Target, a four-helix bundle protein: MAETELQVILKSMELAEHTLRLTSNCNHYPKKYRFSLVDKMQNKCLGIYESLMEANRTDIRNYKRDRLELQTKAITYCDEMLFYIELSMKLNIINTKSMEYWSKMVKDIKHMAIAWRKKDKDR

Starting nanobody, numbered sequentially along its chain: QVQLVESGGGLVQAGGSLRLSCAASGRTSSIKNMAWFRQAPGKEREFVAAVYRVGITIYADSVKGRFTISRDNAKNTVFLQMNSLKPEDTAVYYCAAATRYGRVRSADDYDYWGQGTQVTVSS

Predicted complex (target, then binder):
């Protein structure tokens, strides 16, 4: 596993842990947001990790297109996560500082995944 | 439909260890979250630990460092390794599963429950 791929995957696990801990707390996310926010956010953060892991295990010589599509899926999920994080702040579930920290984690992963996809596309 | 069967409970002296198992059967591929809860006489059911399919775990503060939840996806089984047991850990332990993500600390967010297994910790 190359150093860059290891780093984006590790960061996606850090995002998943942060997200799962924050959204598991009933004091922050009431029952009415279970399916509209909590389920969706947990799906997306785990989906980022899973898509990046699967992309890393997909052979570029024989399955380049599939590998690029998995990277695109992770990038799309990052955008969806950013939406749900902002919505959580607008609904007063989290404060601005929490939203900024959480969003930065996602943006860092997104930028790394875009760079990785561009590198693989040129191979 | 998911069915959950707990085993491994019993009587143990304070400071001892027990390992609980929960075997899932039926539509196990739909399971997202699995967890252990416990209920002492006269008390409400309380969260102990949860594990996601990808292996990320969340613990109640009262058991952190002493209990370890793990999951064998191939065998559709979840385990709870309980070390350094205290009389306060005496309870019926219930396995729970959900087919949708949710606030894993909340019993309300689980759809399927086992029958429970008694754990008694003597002084």
């Amino acid at each position: 596993m190359a150093e860059t791929e290891l780093q984006v995957i590790l960061k996606s696990m850090e995002l998943a842990e942060h997200t799962l801990r924050l959204t598991s707390n009933c004091n922050h996310y009431p029952k009415k947001y279970r399916f509209s926010l909590v389920d969706k956010m947990q799906n997306k953060c785990l989906g980022i990790y899973e898509s990046l892991m699967e992309a890393n295990r997909t052979d570029i010589r024989n399955y380049k297109r599939d590998r690029l599509e998995l990277q695109t899926k992770a990038i799309t999920y990052c955008d969806e996560m950013l939406f749900y994080i902002e919505l959580s702040m607008k609904l007063n579930i989290i404060n601005t500082k929490s939203m900024e920290y959480w969003s930065k984690m996602v943006k860092d992963i997104k930028h790394m995944a875009i760079a990785w996809r561009k590198k693989d596309k040129d191979r | 439909q998911v069915q959950l069967v707990e085993s491994g409970g019993g009587l143990v002296q304070a400071g001892g260890s027990l390992r609980l198992s929960c075997a899932a059967s039926g539509r196990t591929s739909s399971i997202k979250n699995m967890a252990w809860f416990r209920q002492a006489p006269g008390k409400e059911r309380e969260f102990v630990a949860a594990v996601y399919r990808v292996g990320i775990t969340i613990y109640a503060d009262s058991v952190k460092g002493r209990f370890t939840i793990s999951r064998d996806n191939a065998k559709n089984t979840v385990f709870l390794q309980m070390n350094s047991l205290k009389p306060e850990d005496t309870a019926v332990y219930y396995c729970a599963a959900a087919t949708r993500y949710g606030r894993v600390r909340s019993a309300d967010d689980y759809d399927y429950w086992g029958q429970g297994t008694q754990v008694t910790v003597s002084s």

The site combined helical surface with a neighbouring loop region. The binder's CDR2 residues Y52, I56 and I58 gathered around target L20. In CDR3, Y101 lay against target D39, Q42, N43 and L46, R103 reached the target loop around Y29, and D109 paired with target R34. All structures and binding changes here were computed, not measured.

The first candidate, R105M with S106E, was predicted to bind more avidly than the starting design. Methionine removed a positive charge near target R21 and formed a backbone hydrogen bond with target S24, as did the binder's V104. Where serine had only grazed target C26, glutamate hydrogen-bonded to its backbone and touched N25. Either swap could have helped, and the pair became the template for further changes.

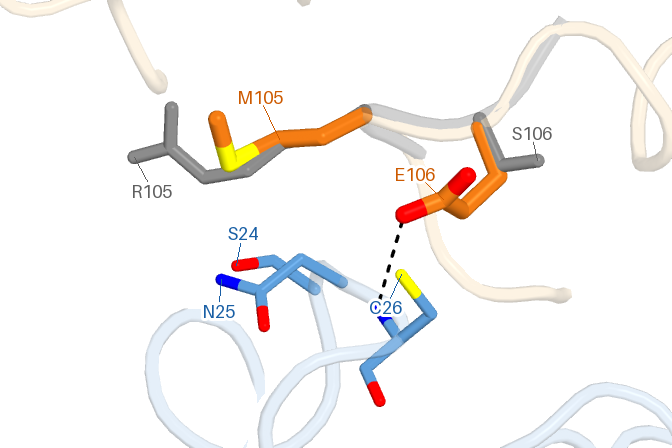
R105M and S106E beside target S24, N25 and C26, with old side chains gray, new ones orange and target residues blue. Throughout, dashed lines are the polar contacts of just the one model drawn; the text goes by what most predictions agree on, which may be fewer bonds.

Introduced into this template, R103Y produced a predicted gain in binding. Tyrosine kept most of arginine's contacts, added target C26 and R34, and hydrogen-bonded to the backbone of P30 as well as Y29. A neutral ring plausibly suited a pocket flanked by the target's positive K31 and R34. The binder's R100 lost its salt bridge to target D39, but Y103 was carried forward.

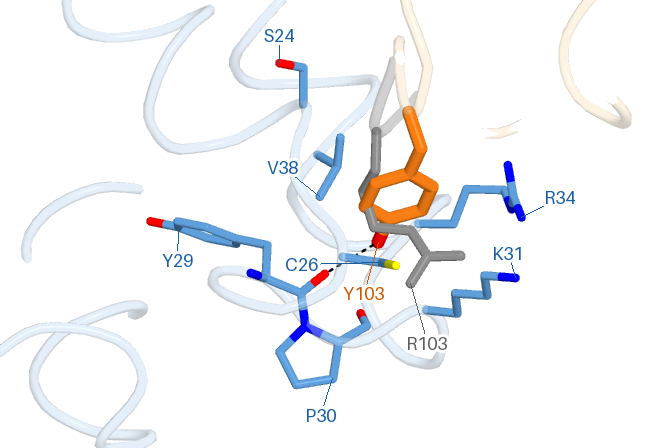
R103Y among target S24, C26, Y29, P30, K31, R34 and V38.

The Y101L, G102N candidate showed reduced binding in the model. Leucine covered target Q42, N43 and L46 as tyrosine had, while asparagine kept glycine's backbone bond to Q42 and added contact with R34. These contacts did not explain the decline, though replacing a flexible glycine can strain a loop.

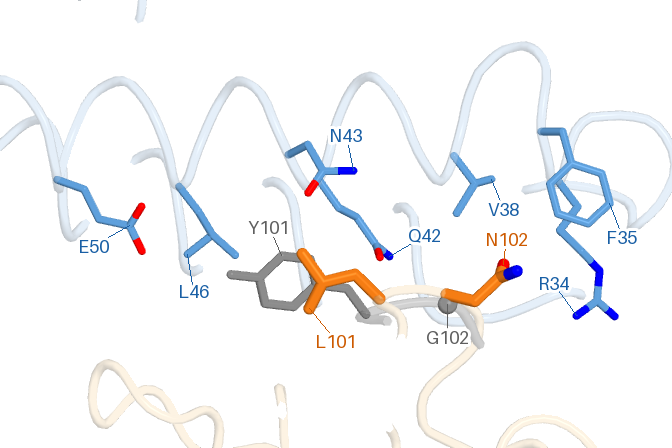
Y101L and G102N near target R34, Q42, N43 and L46.

Y101D and V104S, when placed in the template, shifted predicted binding sharply downward. Aspartate hardly reached target Q42 and L46, and serine retained the backbone bond to target S24 without valine's side-chain contact. Both swaps gave up nonpolar surface, a likely cause of the loss.

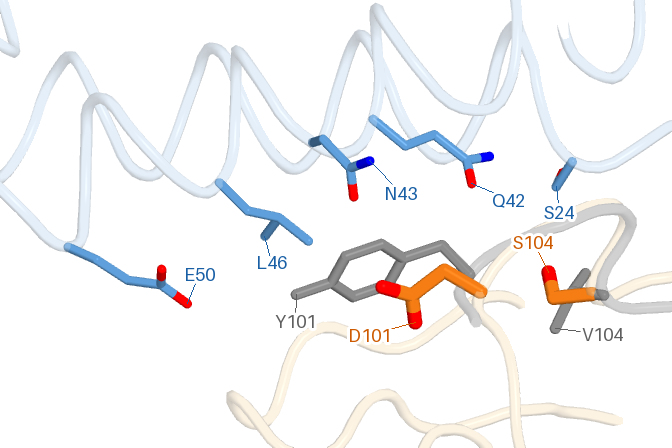
Y101D and V104S with target S24, Q42, N43 and L46.

For I56H with Y101D, the bottom line was much poorer predicted binding. The model could not place this candidate reliably, so its contacts were unknown. In the template, I56 had rested on target M13, A16 and E17, and polar replacements there and at binder position 101 may have weakened two helical contact patches at once.

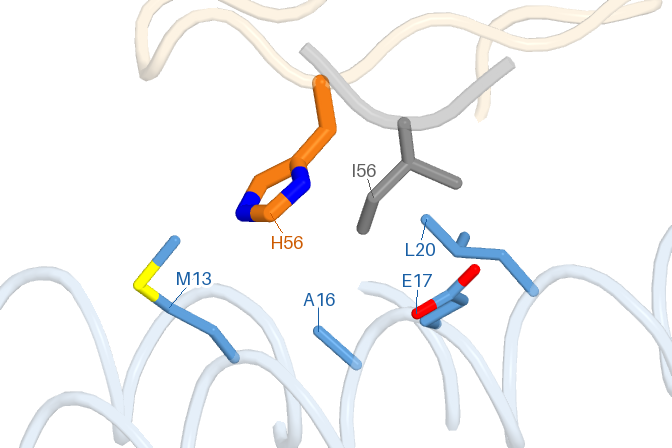
I56H with target M13, A16, E17 and L20.

The Y52F, Y103N candidate was expected to bind far less avidly than the template. It too lacked a trustworthy pose. Phenylalanine removed only a hydroxyl from the residue against target L20, whereas asparagine removed the ring that filled the loop pocket. The latter seemed the likelier cause, but the two were not separated.

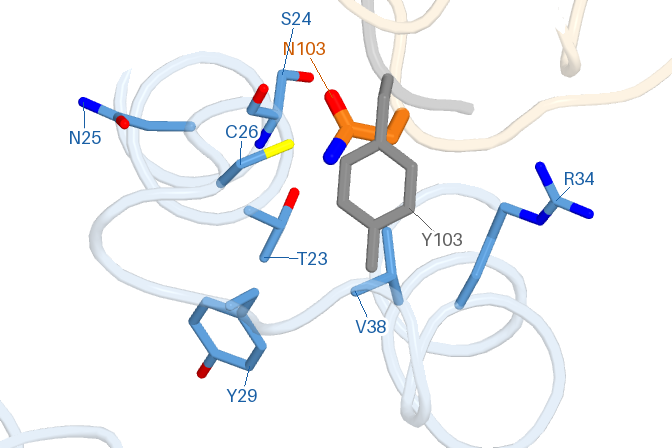
Y103N near target S24, N25, C26, Y29, R34 and V38.

Together, Y101L and M105R produced a computed gain in binding. Leucine again covered target Q42, N43 and L46, so that patch evidently did not require a ring. Methionine had by now only brushed target S24, whereas the restored arginine lay against N25. Neither swap could be credited alone, and both entered the template.

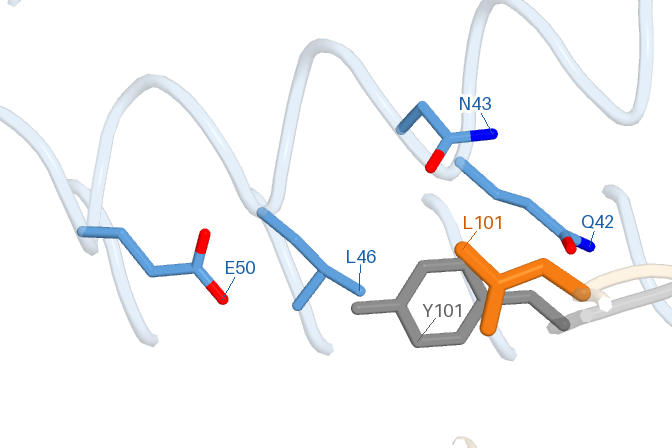
Y101L against target Q42, N43 and L46.

The Y103R candidate showed greatly reduced predicted binding. Arginine lost tyrosine's contacts with target C26 and R34 and its hydrogen bond to the P30 backbone. The binder's R100 regained its salt bridge to target D39, apparently without compensating. This reversal supported tyrosine's value in a second background.

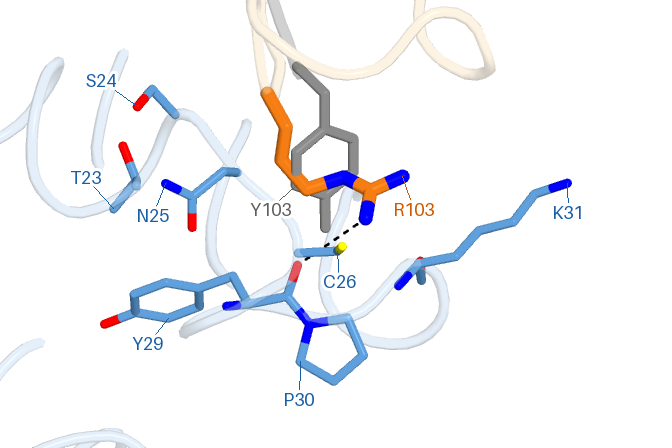
Y103R among target S24, N25, C26, Y29, P30 and K31.

V104F, placed in the template, shifted modelled binding strongly for the worse. Phenylalanine still touched target S24, but the backbone hydrogen bond disappeared, as did contacts from the binder's V54 to target L46 and from I56 to target M13. The bulky ring probably disturbed the close fit of the two backbones.

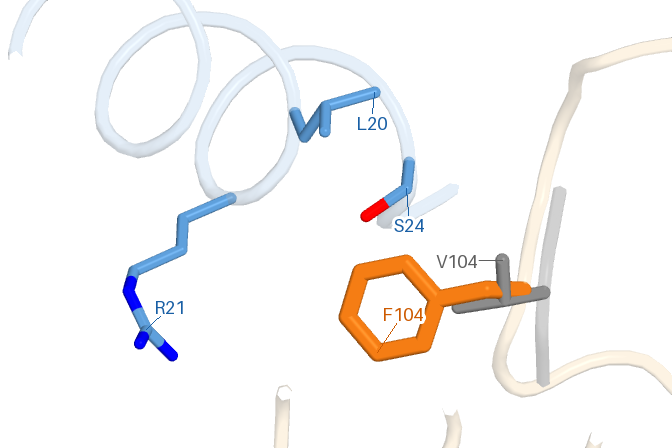
V104F beside target L20, R21 and S24.

The verdict on Y52M was poorer predicted binding. Methionine still met target L20, but the binder's V54 lost target L46 and Y49, and I56 exchanged target M13 for R21. Tyrosine's rigid ring may have held CDR2 in position better than a flexible chain could.

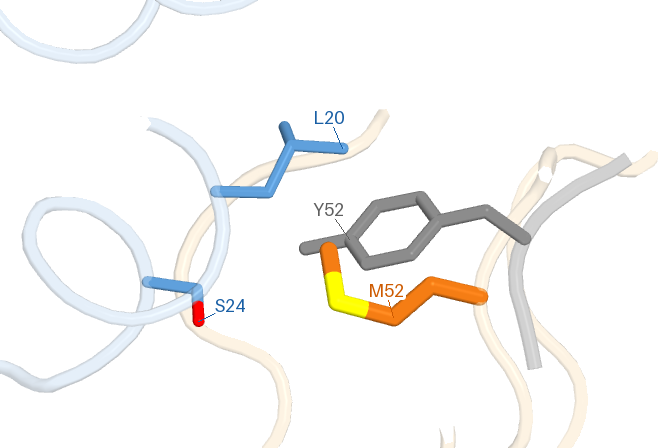
Y52M with target L20 and S24.

The I56N candidate was predicted to bind much less avidly than the template. Isoleucine had spanned target M13, A16, E17 and L20. Asparagine kept L20 and hydrogen-bonded to E17, but left M13 and A16. One polar bond appeared to be poor compensation for covering this largely hydrophobic helix face.

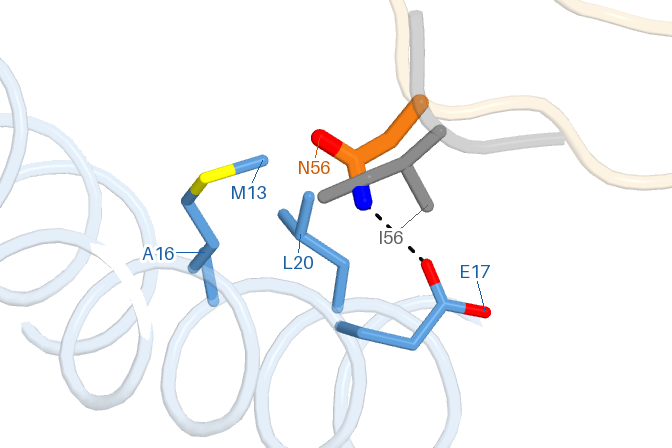
I56N against target M13, A16, E17 and L20.

Introduced into the template, E106D produced essentially no net change in predicted binding. The shorter aspartate gave up glutamate's packing against target K31 but preserved the salt bridge, suggesting that charge mattered more than length. The template kept E106.

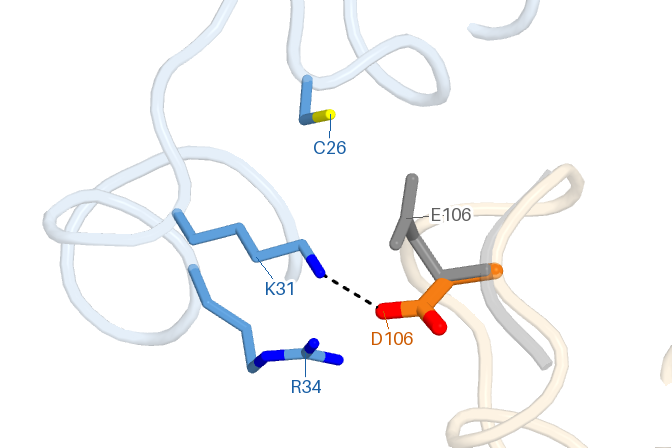
E106D near target C26, K31 and R34.

The Y52D, I56V candidate showed a large drop in computed binding. No dependable pose emerged. Aspartate would bring a charge beside hydrophobic target L20, and valine would offer less surface to the same helix, but their separate effects remained unknown.

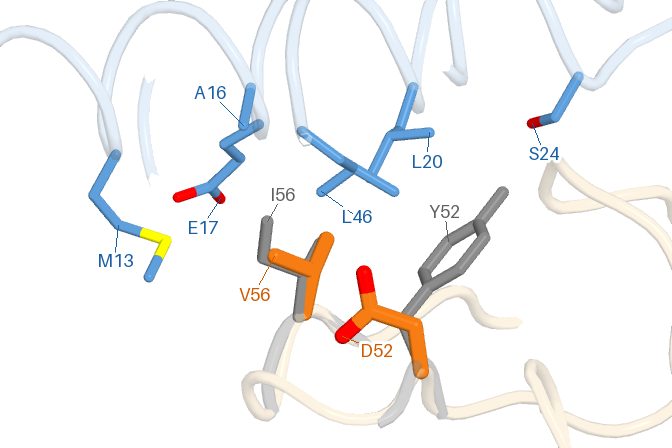
I56V and Y52D laid onto the earlier design's pose, with target M13, A16, E17 and L20.

V104I and E106H, when placed in the template, shifted predicted binding unfavorably. Isoleucine preserved both of valine's interactions with target S24, while histidine touched target C26 and gave up the salt bridge to K31. The missing charge pair was a plausible cause, although the larger isoleucine could also have contributed.

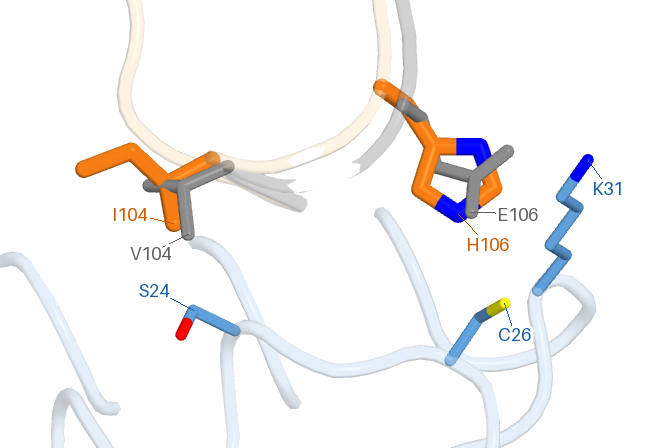
E106H and V104I with target S24, C26 and K31.

For G102R with E106S, the bottom line was weaker predicted binding. Arginine kept the backbone bond to target Q42 and reached R34 and F35, while serine made no lasting target contact. The pair thus put a positive charge near target R34 and removed the partner of K31, either of which could have hurt.

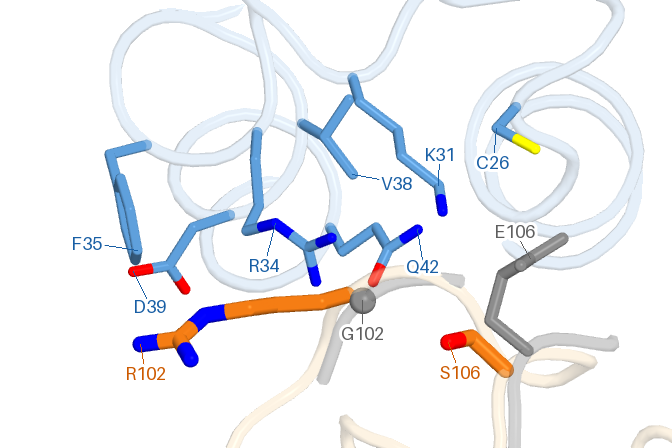
G102R and E106S near target K31, R34, F35 and Q42.

The best design was the template formed by Y101L and M105R. It differed from the start by Y101L, R103Y and S106E, with position 105 back to arginine, and was predicted to bind far better, with a confidently modelled interface.

Final sequence: QVQLVESGGGLVQAGGSLRLSCAASGRTSSIKNMAWFRQAPGKEREFVAAVYRVGITIYADSVKGRFTISRDNAKNTVFLQMNSLKPEDTAVYYCAAATRLGYVREADDYDYWGQGTQVTVSS

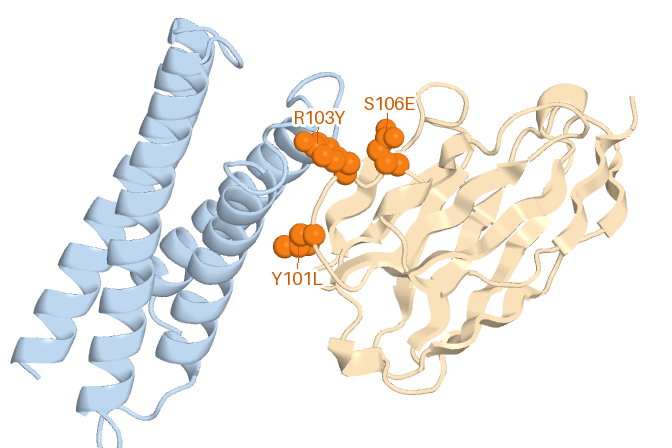
The final complex, with the target pale blue, the binder pale orange and side chains that differ from the start as orange spheres.

Against this target, the predictions favored hydrophobic cover on the helices: binder Y52 at target L20, I56 across M13 to L20, V54 at L46 and Y49, and leucine or tyrosine at position 101 over Q42, N43 and L46. For the target loop, they favored tyrosine at binder position 103, combining broad contact with hydrogen bonds to the backbone. Next to it, they preferred a compact valine at 104, backbone-bonded to target S24, and an acidic residue at 106 facing target K31, while D109 remained paired with target R34.

The predictions argued against arginine at binder position 103, phenylalanine at 104, methionine at 52 and asparagine at 56. With less certainty, because these swaps came in pairs, they also disfavored aspartate at 52 or 101, replacing G102, and removing the negative charge at 106.